# Design review of a minibinder against the endoribonuclease YoeB

The starting design was a 66-residue minibinder that paired one of its strands with a strand of bacterial YoeB and rested its sheet against the neighbouring helices. All structures and binding outcomes here were computed, not measured.

Target: MRSIVFDPKAFQQFNTWAIEDKKVYQKIVKLINDILRQPFSGIGKPEPLKSNLSGYWSRRITDEHRLVYRVNDSEIIIISCKFHYDTLGF

Starting design: DDLYKKYKPAIMVFRYDKKKGKYVVEHLELIEKEITIQEFKDYVKKKFPDIEFNEDGPGSLVKLNQ

Predicted complex (target, then binder):
Amino acid sequence: MRSIVFDPKAFQQFNTWAIEDKKVYQKIVKLINDILRQPFSGIGKPEPLKSNLSGYWSRRITDEHRLVYRVNDSEIIIISCKFHYDTLGF
Amino acid sequence: DDLYKKYKPAIMVFRYDKKKGKYVVEHLELIEKEITIQEFKDYVKKKFPDIEFNEDGPGSLVKLNQ
Repeated sequence: MRSIVFDPKAFQQFNTWAIEDKKVYQKIVKLINDILRQPFSGIGKPEPLKSNLSGYWSRRITDEHRLVYRVNDSEIIIISCKFHYDTLGF
Repeated sequence: DDLYKKYKPAIMVFRYDKKKGKYVVEHLELIEKEITIQEFKDYVKKKFPDIEFNEDGPGSLVKLNQ
């Protein structure tokens, strides 16, 4: 089973969700658990990303927010859980 | 003021990895029963007796690894 790892920015976003919107926070937890079971399919419409985010995947949290992550043999690395990747200028 | 509210909390125990500059999650659990904040704290203290509570929201806890 892979380990969950947060970049510092993503960790801050995740903790802020726990204060601002419990439903979003709980959705992120559900998505993370589903990624652990099946990294490239499942809930949240998993999609591979392109260009400067090639090798990363996204899952939908809400209309406005995406969970962006990368998978290797031992880890799931979460780099963002706020904003849509299109609006971040990647 | 929310001592009597019930909710489904999540527990996250984590450590900071100084070499990688990242947070590593050691435990992630969604509690499926609706419980009060005091019941949550009692459960967490029983399961993780040396954990110290932080100013995090009711759905998360910070574990400081030494």

On the binder's second strand, Y23 and V25 formed backbone hydrogen bonds with target F6 and I4, while L28 and L30 lay against target V29, K30 and I32. Binder K20 and K22 made salt bridges to target E75 and D7. From the binder's first strand, A10, M12 and F14 covered target Y25, F11 and F14, and the backbone of binder K8 hydrogen-bonded to target Q26.

Each variant was made from the baseline, the best design at that point, and compared with it. All edits were to the binder.

1. K22I replaced the second-strand lysine that lay against target V5 and paired with target D7. The binder with K22I was a weaker predicted hit than the baseline. Isoleucine kept the V5 contact, but the salt bridge disappeared, as did the one from binder K20 to target E75. This acidic patch probably needed a polar partner.

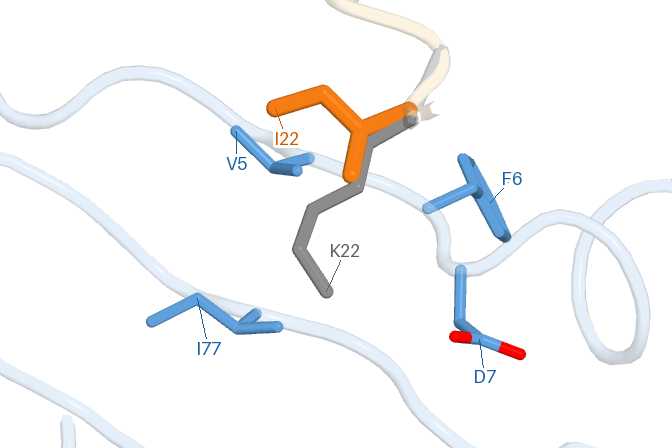
K22I beside target V5, F6, D7 and I77, with the old side chain gray, the new one orange and target residues blue. The close-ups each come from a single predicted structure, whose polar contacts are dashed; the description keeps to bonds found in a majority of the models.

2. V25Y changed the second-strand valine that paired with target I4 and packed against target I4 and F6. Versus the baseline, this variant was predicted to be a far weaker binder. It could not be placed reliably on the target, which suggests that tyrosine was too bulky to fit beside the paired strands.

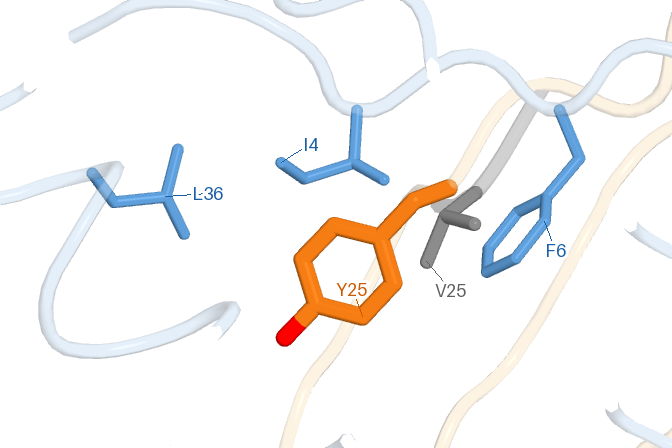
V25Y with target I4, F6 and L36.

3. P9Q replaced a first-strand proline that had no consistent contact with the target. Predicted binding after P9Q was far stronger, and the edit was carried forward. Glutamine made no lasting contact either, but the binder repositioned. Binder D1 gained a salt bridge to target K27, and binder Y4 met target K30 and hydrogen-bonded to target D34. Binder M12 and L28 left target F11 and V29, respectively. Removing proline's backbone constraint may have let the strand and the N-terminal loop settle differently.

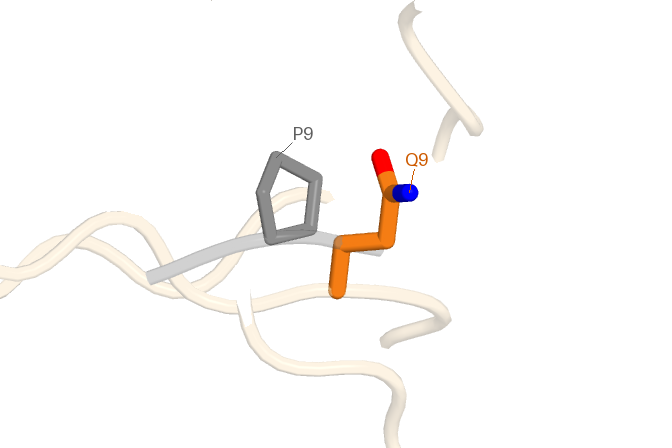
P9Q, with the old binder overlaid on the new pose and no target residue near enough to draw.

4. G57N gave a side chain to a loop position that did not engage the target. With this edit the binder was expected to bind more strongly, and it became the baseline. Asparagine also stayed clear, but binder P58 now touched target F11 and binder F14 reached target F6. The benefit was probably indirect, through the shape of the loop.

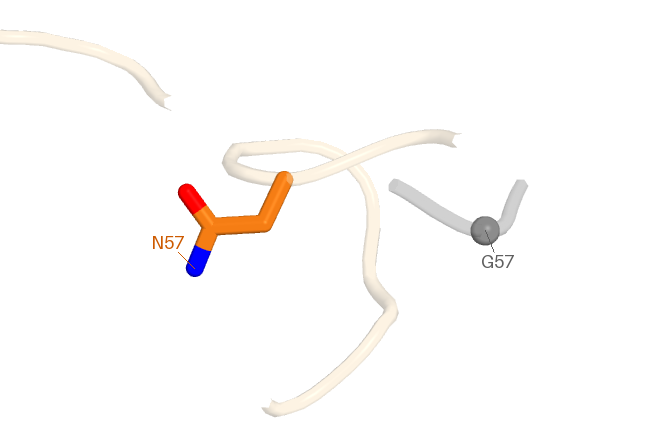
G57N, with the old binder overlaid on the new pose and no target residue in drawing range.

5. L64Y altered a leucine in the C-terminal loop that rested on target Q26, V29 and K30. Computed affinity following L64Y turned out far lower. Tyrosine found no stable contact, binder L28 left target I32, and the backbone of binder K63 lost its hydrogen bond to target Q26. The ring apparently could not use leucine's seat on the helix.

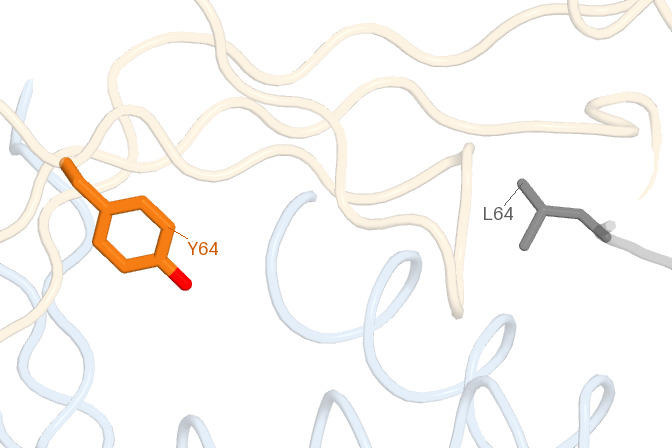
L64Y, with the old binder laid over the new pose and no target residue close enough to show.

6. L30Y replaced a second-strand leucine that now lay against target N33. The binder with L30Y was modelled as a much weaker hit than the baseline. Tyrosine kept that contact and added a hydrogen bond to N33. However, binder Y4 lost target D34 and I43 and bonded to the backbone of target K30 instead. Displacing Y4 likely cost more than the local gain was worth.

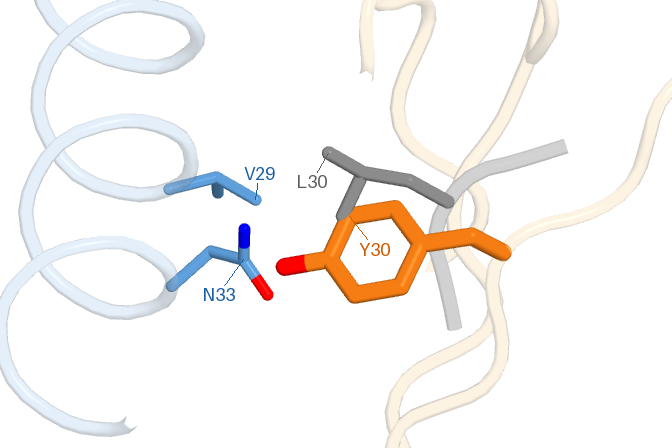
L30Y with target V29 and N33.

7. K22Y changed the lysine that contacted target V5 and D7. Versus the baseline, this variant was predicted to be about as good a binder, and it was not kept. Tyrosine lay against target V5 and E75 and hydrogen-bonded to the latter, while binder V24 also reached V5. Both salt bridges to the acidic patch were lost, as with isoleucine, but here the new polar contact and packing may have compensated.

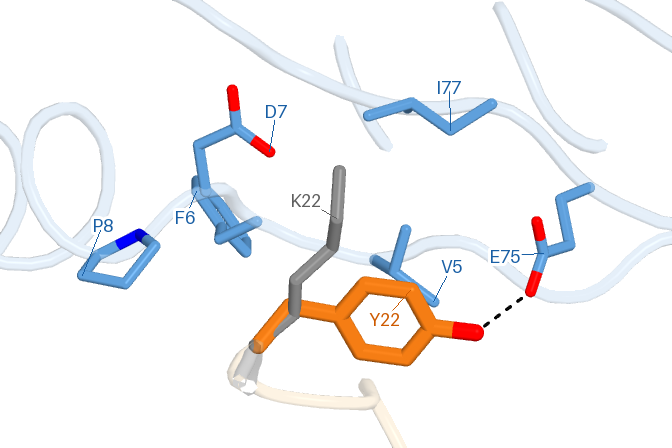
K22Y with target V5, F6, D7, P8, E75 and I77.

8. V25I lengthened the valine that sat against target I4 and F6. Modelled binding after V25I was about the same, and valine stayed. Isoleucine preserved both the backbone pairing and the packing. Binder K22 and V24 added contacts nearby, while binder P58 left target F11. The site seemed to have room for one more carbon, though not for a tyrosine ring.

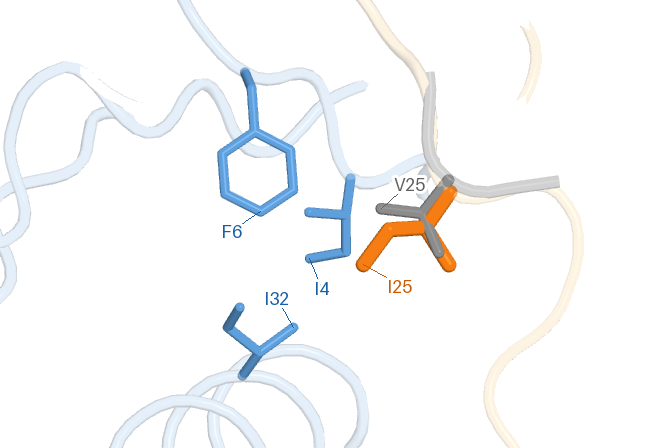
V25I with target I4, F6 and I32.

9. N57I replaced the loop asparagine, which had no regular partner on the target. So edited, the binder was expected to bind less strongly. Isoleucine had no partner either, and binder P58 came off target F11. V25I had lost that contact without penalty, so it was not a full explanation. The loop may have favored a backbone shape that a beta-branched residue adopts poorly.

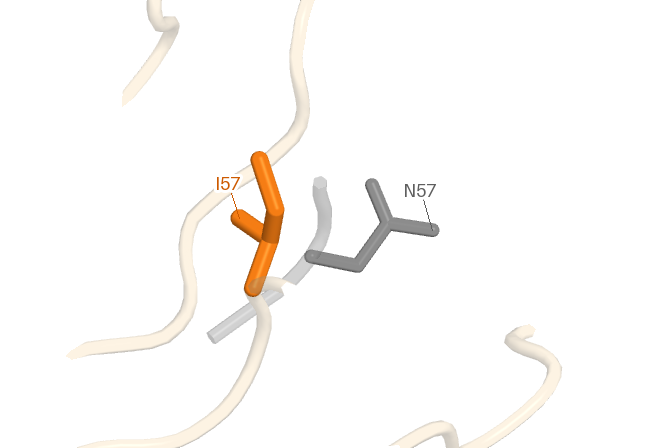
N57I, with no target residue near enough to draw.

10. N65S shortened a residue in the C-terminal loop that hydrogen-bonded to target K30. Predicted affinity following N65S turned out lower. Serine lost that bond and only grazed target Q26, probably because it lacked the reach of asparagine.

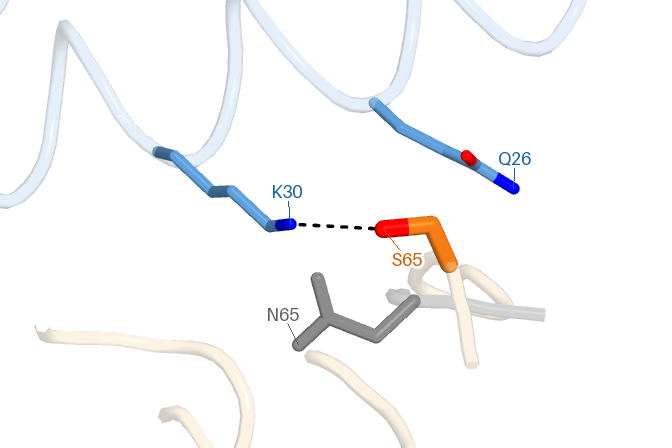
N65S with target Q26 and K30.

11. S60L replaced a third-strand serine that brushed target Y25. The binder with S60L was a stronger predicted hit and became the baseline. Leucine made only light contact with target F14 and Y25, while binder M12 and L64 lost target V29 and K30, respectively. A nonpolar side chain may have suited the aromatic surroundings, but the contacts did not clearly explain the gain.

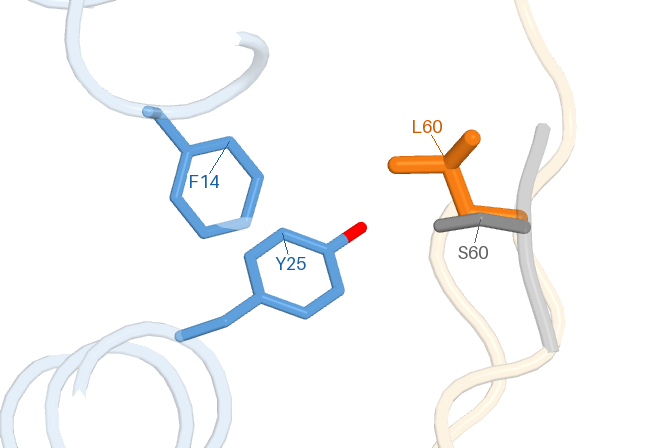
S60L with target F14 and Y25.

12. L64H changed the loop leucine, by then resting on target Q26 and V29. Versus the baseline, this variant was computed to be a far weaker binder. Histidine did not hold the helix, and the pose moved. Binder L60 settled on target F14 and N15, while binder Y4 lost target K30 and D34. Together with L64Y, this suggested that the site preferred an aliphatic side chain to a ring bearing polar atoms.

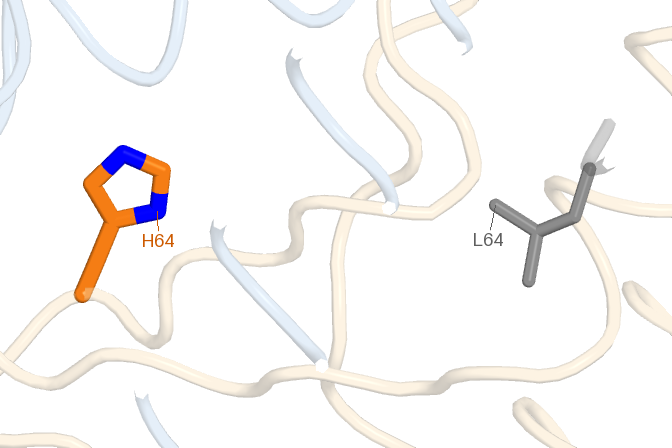
L64H, with the old binder superimposed on the new pose and no target residue in drawing range.

13. F14W enlarged the first-strand phenylalanine that nestled among target F6, F11 and F14. Predicted binding after F14W was much weaker. Tryptophan touched only target F11, and the binder shifted, taking its Y4 from target D34 and I43 to target Q26. The larger ring probably did not fit the aromatic cluster.

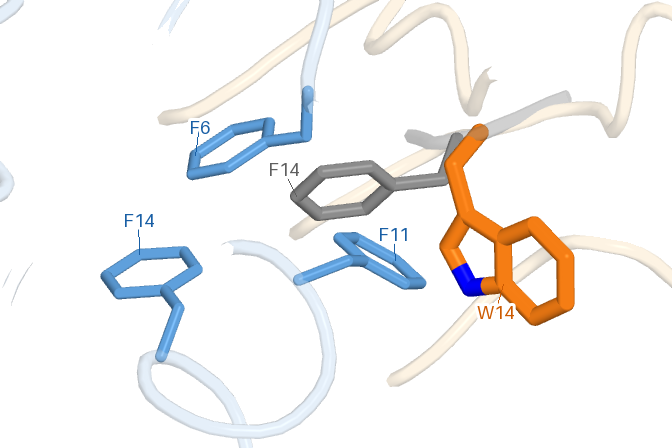
Binder F14W with target F6, F11 and F14.

14. A10L replaced a first-strand alanine in marginal contact with target V29. With this edit the binder was expected to bind far less strongly. Leucine packed against V29, but binder Y4 also moved onto that residue and gave up target D34 and I43. The added bulk may have acted as a wedge between sheet and helix.

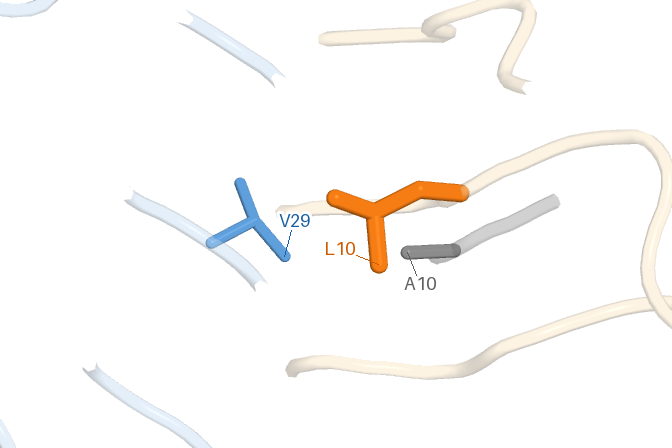
A10L with target V29.

15. Y4D replaced the N-terminal loop tyrosine that lay on target K30, D34 and I43 and hydrogen-bonded to target D34 and R37. Modelled affinity following Y4D turned out far lower. Aspartate made no persistent contact, and in the altered pose binder L28, L30 and P58 lost target I32, N33 and F11, respectively. Losing the ring and placing a negative charge near target D34 probably both contributed.

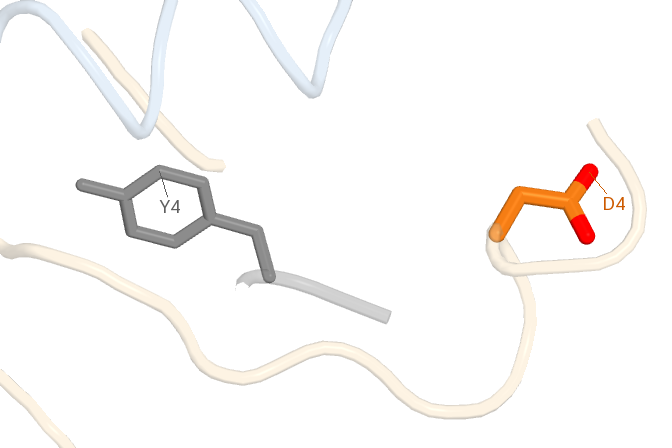
Y4D, with the old binder overlaid on the new pose and no target residue close enough to show.

16. L28R changed the second-strand leucine that touched target I32 and N33. The binder with L28R was a far weaker predicted hit than the baseline. Arginine hydrogen-bonded to target N33 and reached target L36 but left I32, and binder Y4 again lost target D34 and I43. A long, charged side chain seemed to disturb the fit along this partly nonpolar helix face.

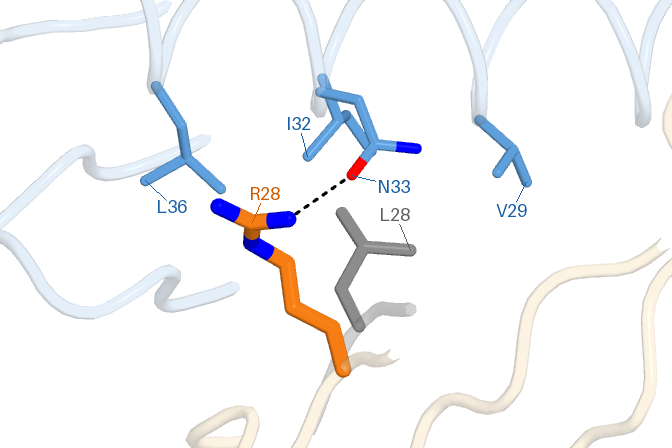
L28R with target V29, I32, N33 and L36.

17. F14L put a smaller side chain in place of the phenylalanine contacting target F6, F11 and F14. Versus the baseline, this variant was predicted to bind about equally well, and phenylalanine was retained. Leucine kept target F6 and F11 but not target F14. Given the tryptophan result, nonpolar character and limited size appeared to matter more than aromaticity.

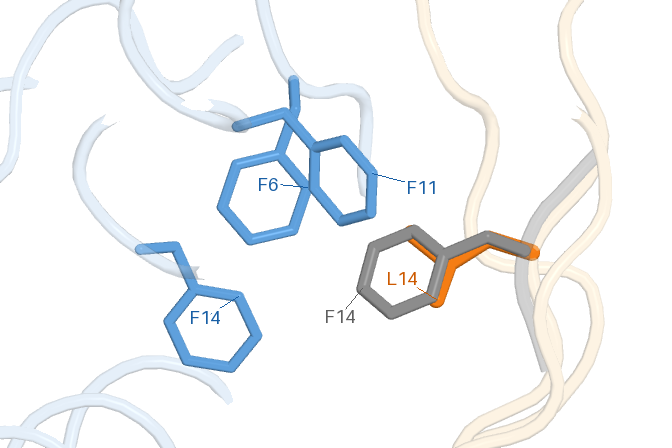
Binder F14L with target F6, F11 and F14.

18. L3S replaced a leucine in the N-terminal loop that skimmed target D34 and R37. Computed binding after L3S was far weaker. Serine did not engage the target, the binder moved, and its Y4 lost target K30 and D34. New first-strand contacts did not make up the difference. Despite its slight direct contact, leucine may have helped position the neighbouring tyrosine.

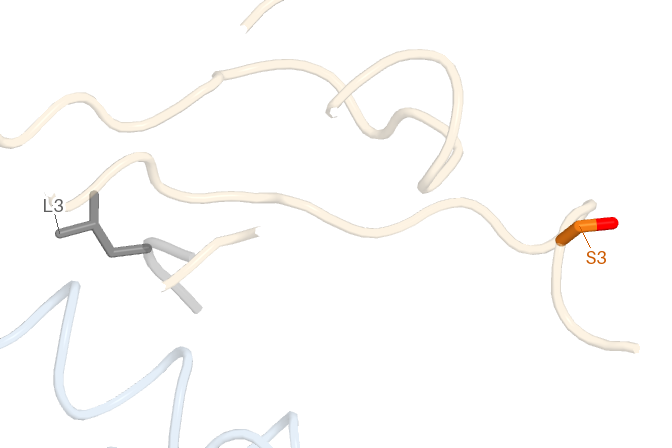
L3S, with the old binder laid over the new pose and no target residue near enough to draw.

The best design overall was P9Q/G57N/S60L. It was predicted to bind far more strongly than the starting design, and its interface was modelled with confidence.

Final design: DDLYKKYKQAIMVFRYDKKKGKYVVEHLELIEKEITIQEFKDYVKKKFPDIEFNEDNPGLLVKLNQ

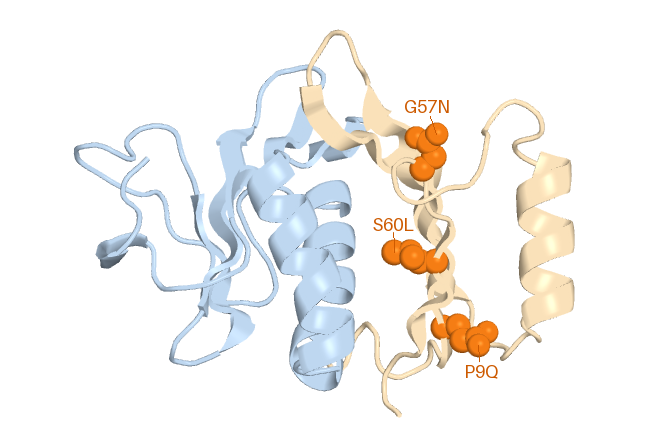
The final complex, with the target pale blue, the binder pale orange and the side chains of P9Q/G57N/S60L as orange spheres.

Against this target, the predictions favored a strand pairing between binder Y23 and V25 and target F6 and I4, with valine or isoleucine at binder position 25. Beside it, they favored polar partners for target D7 or E75, supplied by binder K20 and K22 or about equally by tyrosine at 22. The target's aromatic cluster suited phenylalanine or leucine at binder position 14, with binder M12, Y23 and P58 packing around it.

Along the target helix bearing Q26 to R37, the models favored leucines at binder positions 28, 30 and 64, a hydrogen-bonding asparagine at 65, and tyrosine at 4 with leucine beside it at 3. Many of the largest predicted losses coincided with binder Y4 leaving target D34, even when the edited residue gained contacts. Binder positions with little direct contact mattered too: glutamine was preferred to proline at 9, asparagine to glycine or isoleucine at 57, and leucine to serine at 60.

In the binder, the predictions argued against added bulk at 10 and 14, tyrosine at 25 and 30, tyrosine or histidine at 64, isoleucine at 22, serine at 3 and 65, aspartate at 4 and arginine at 28.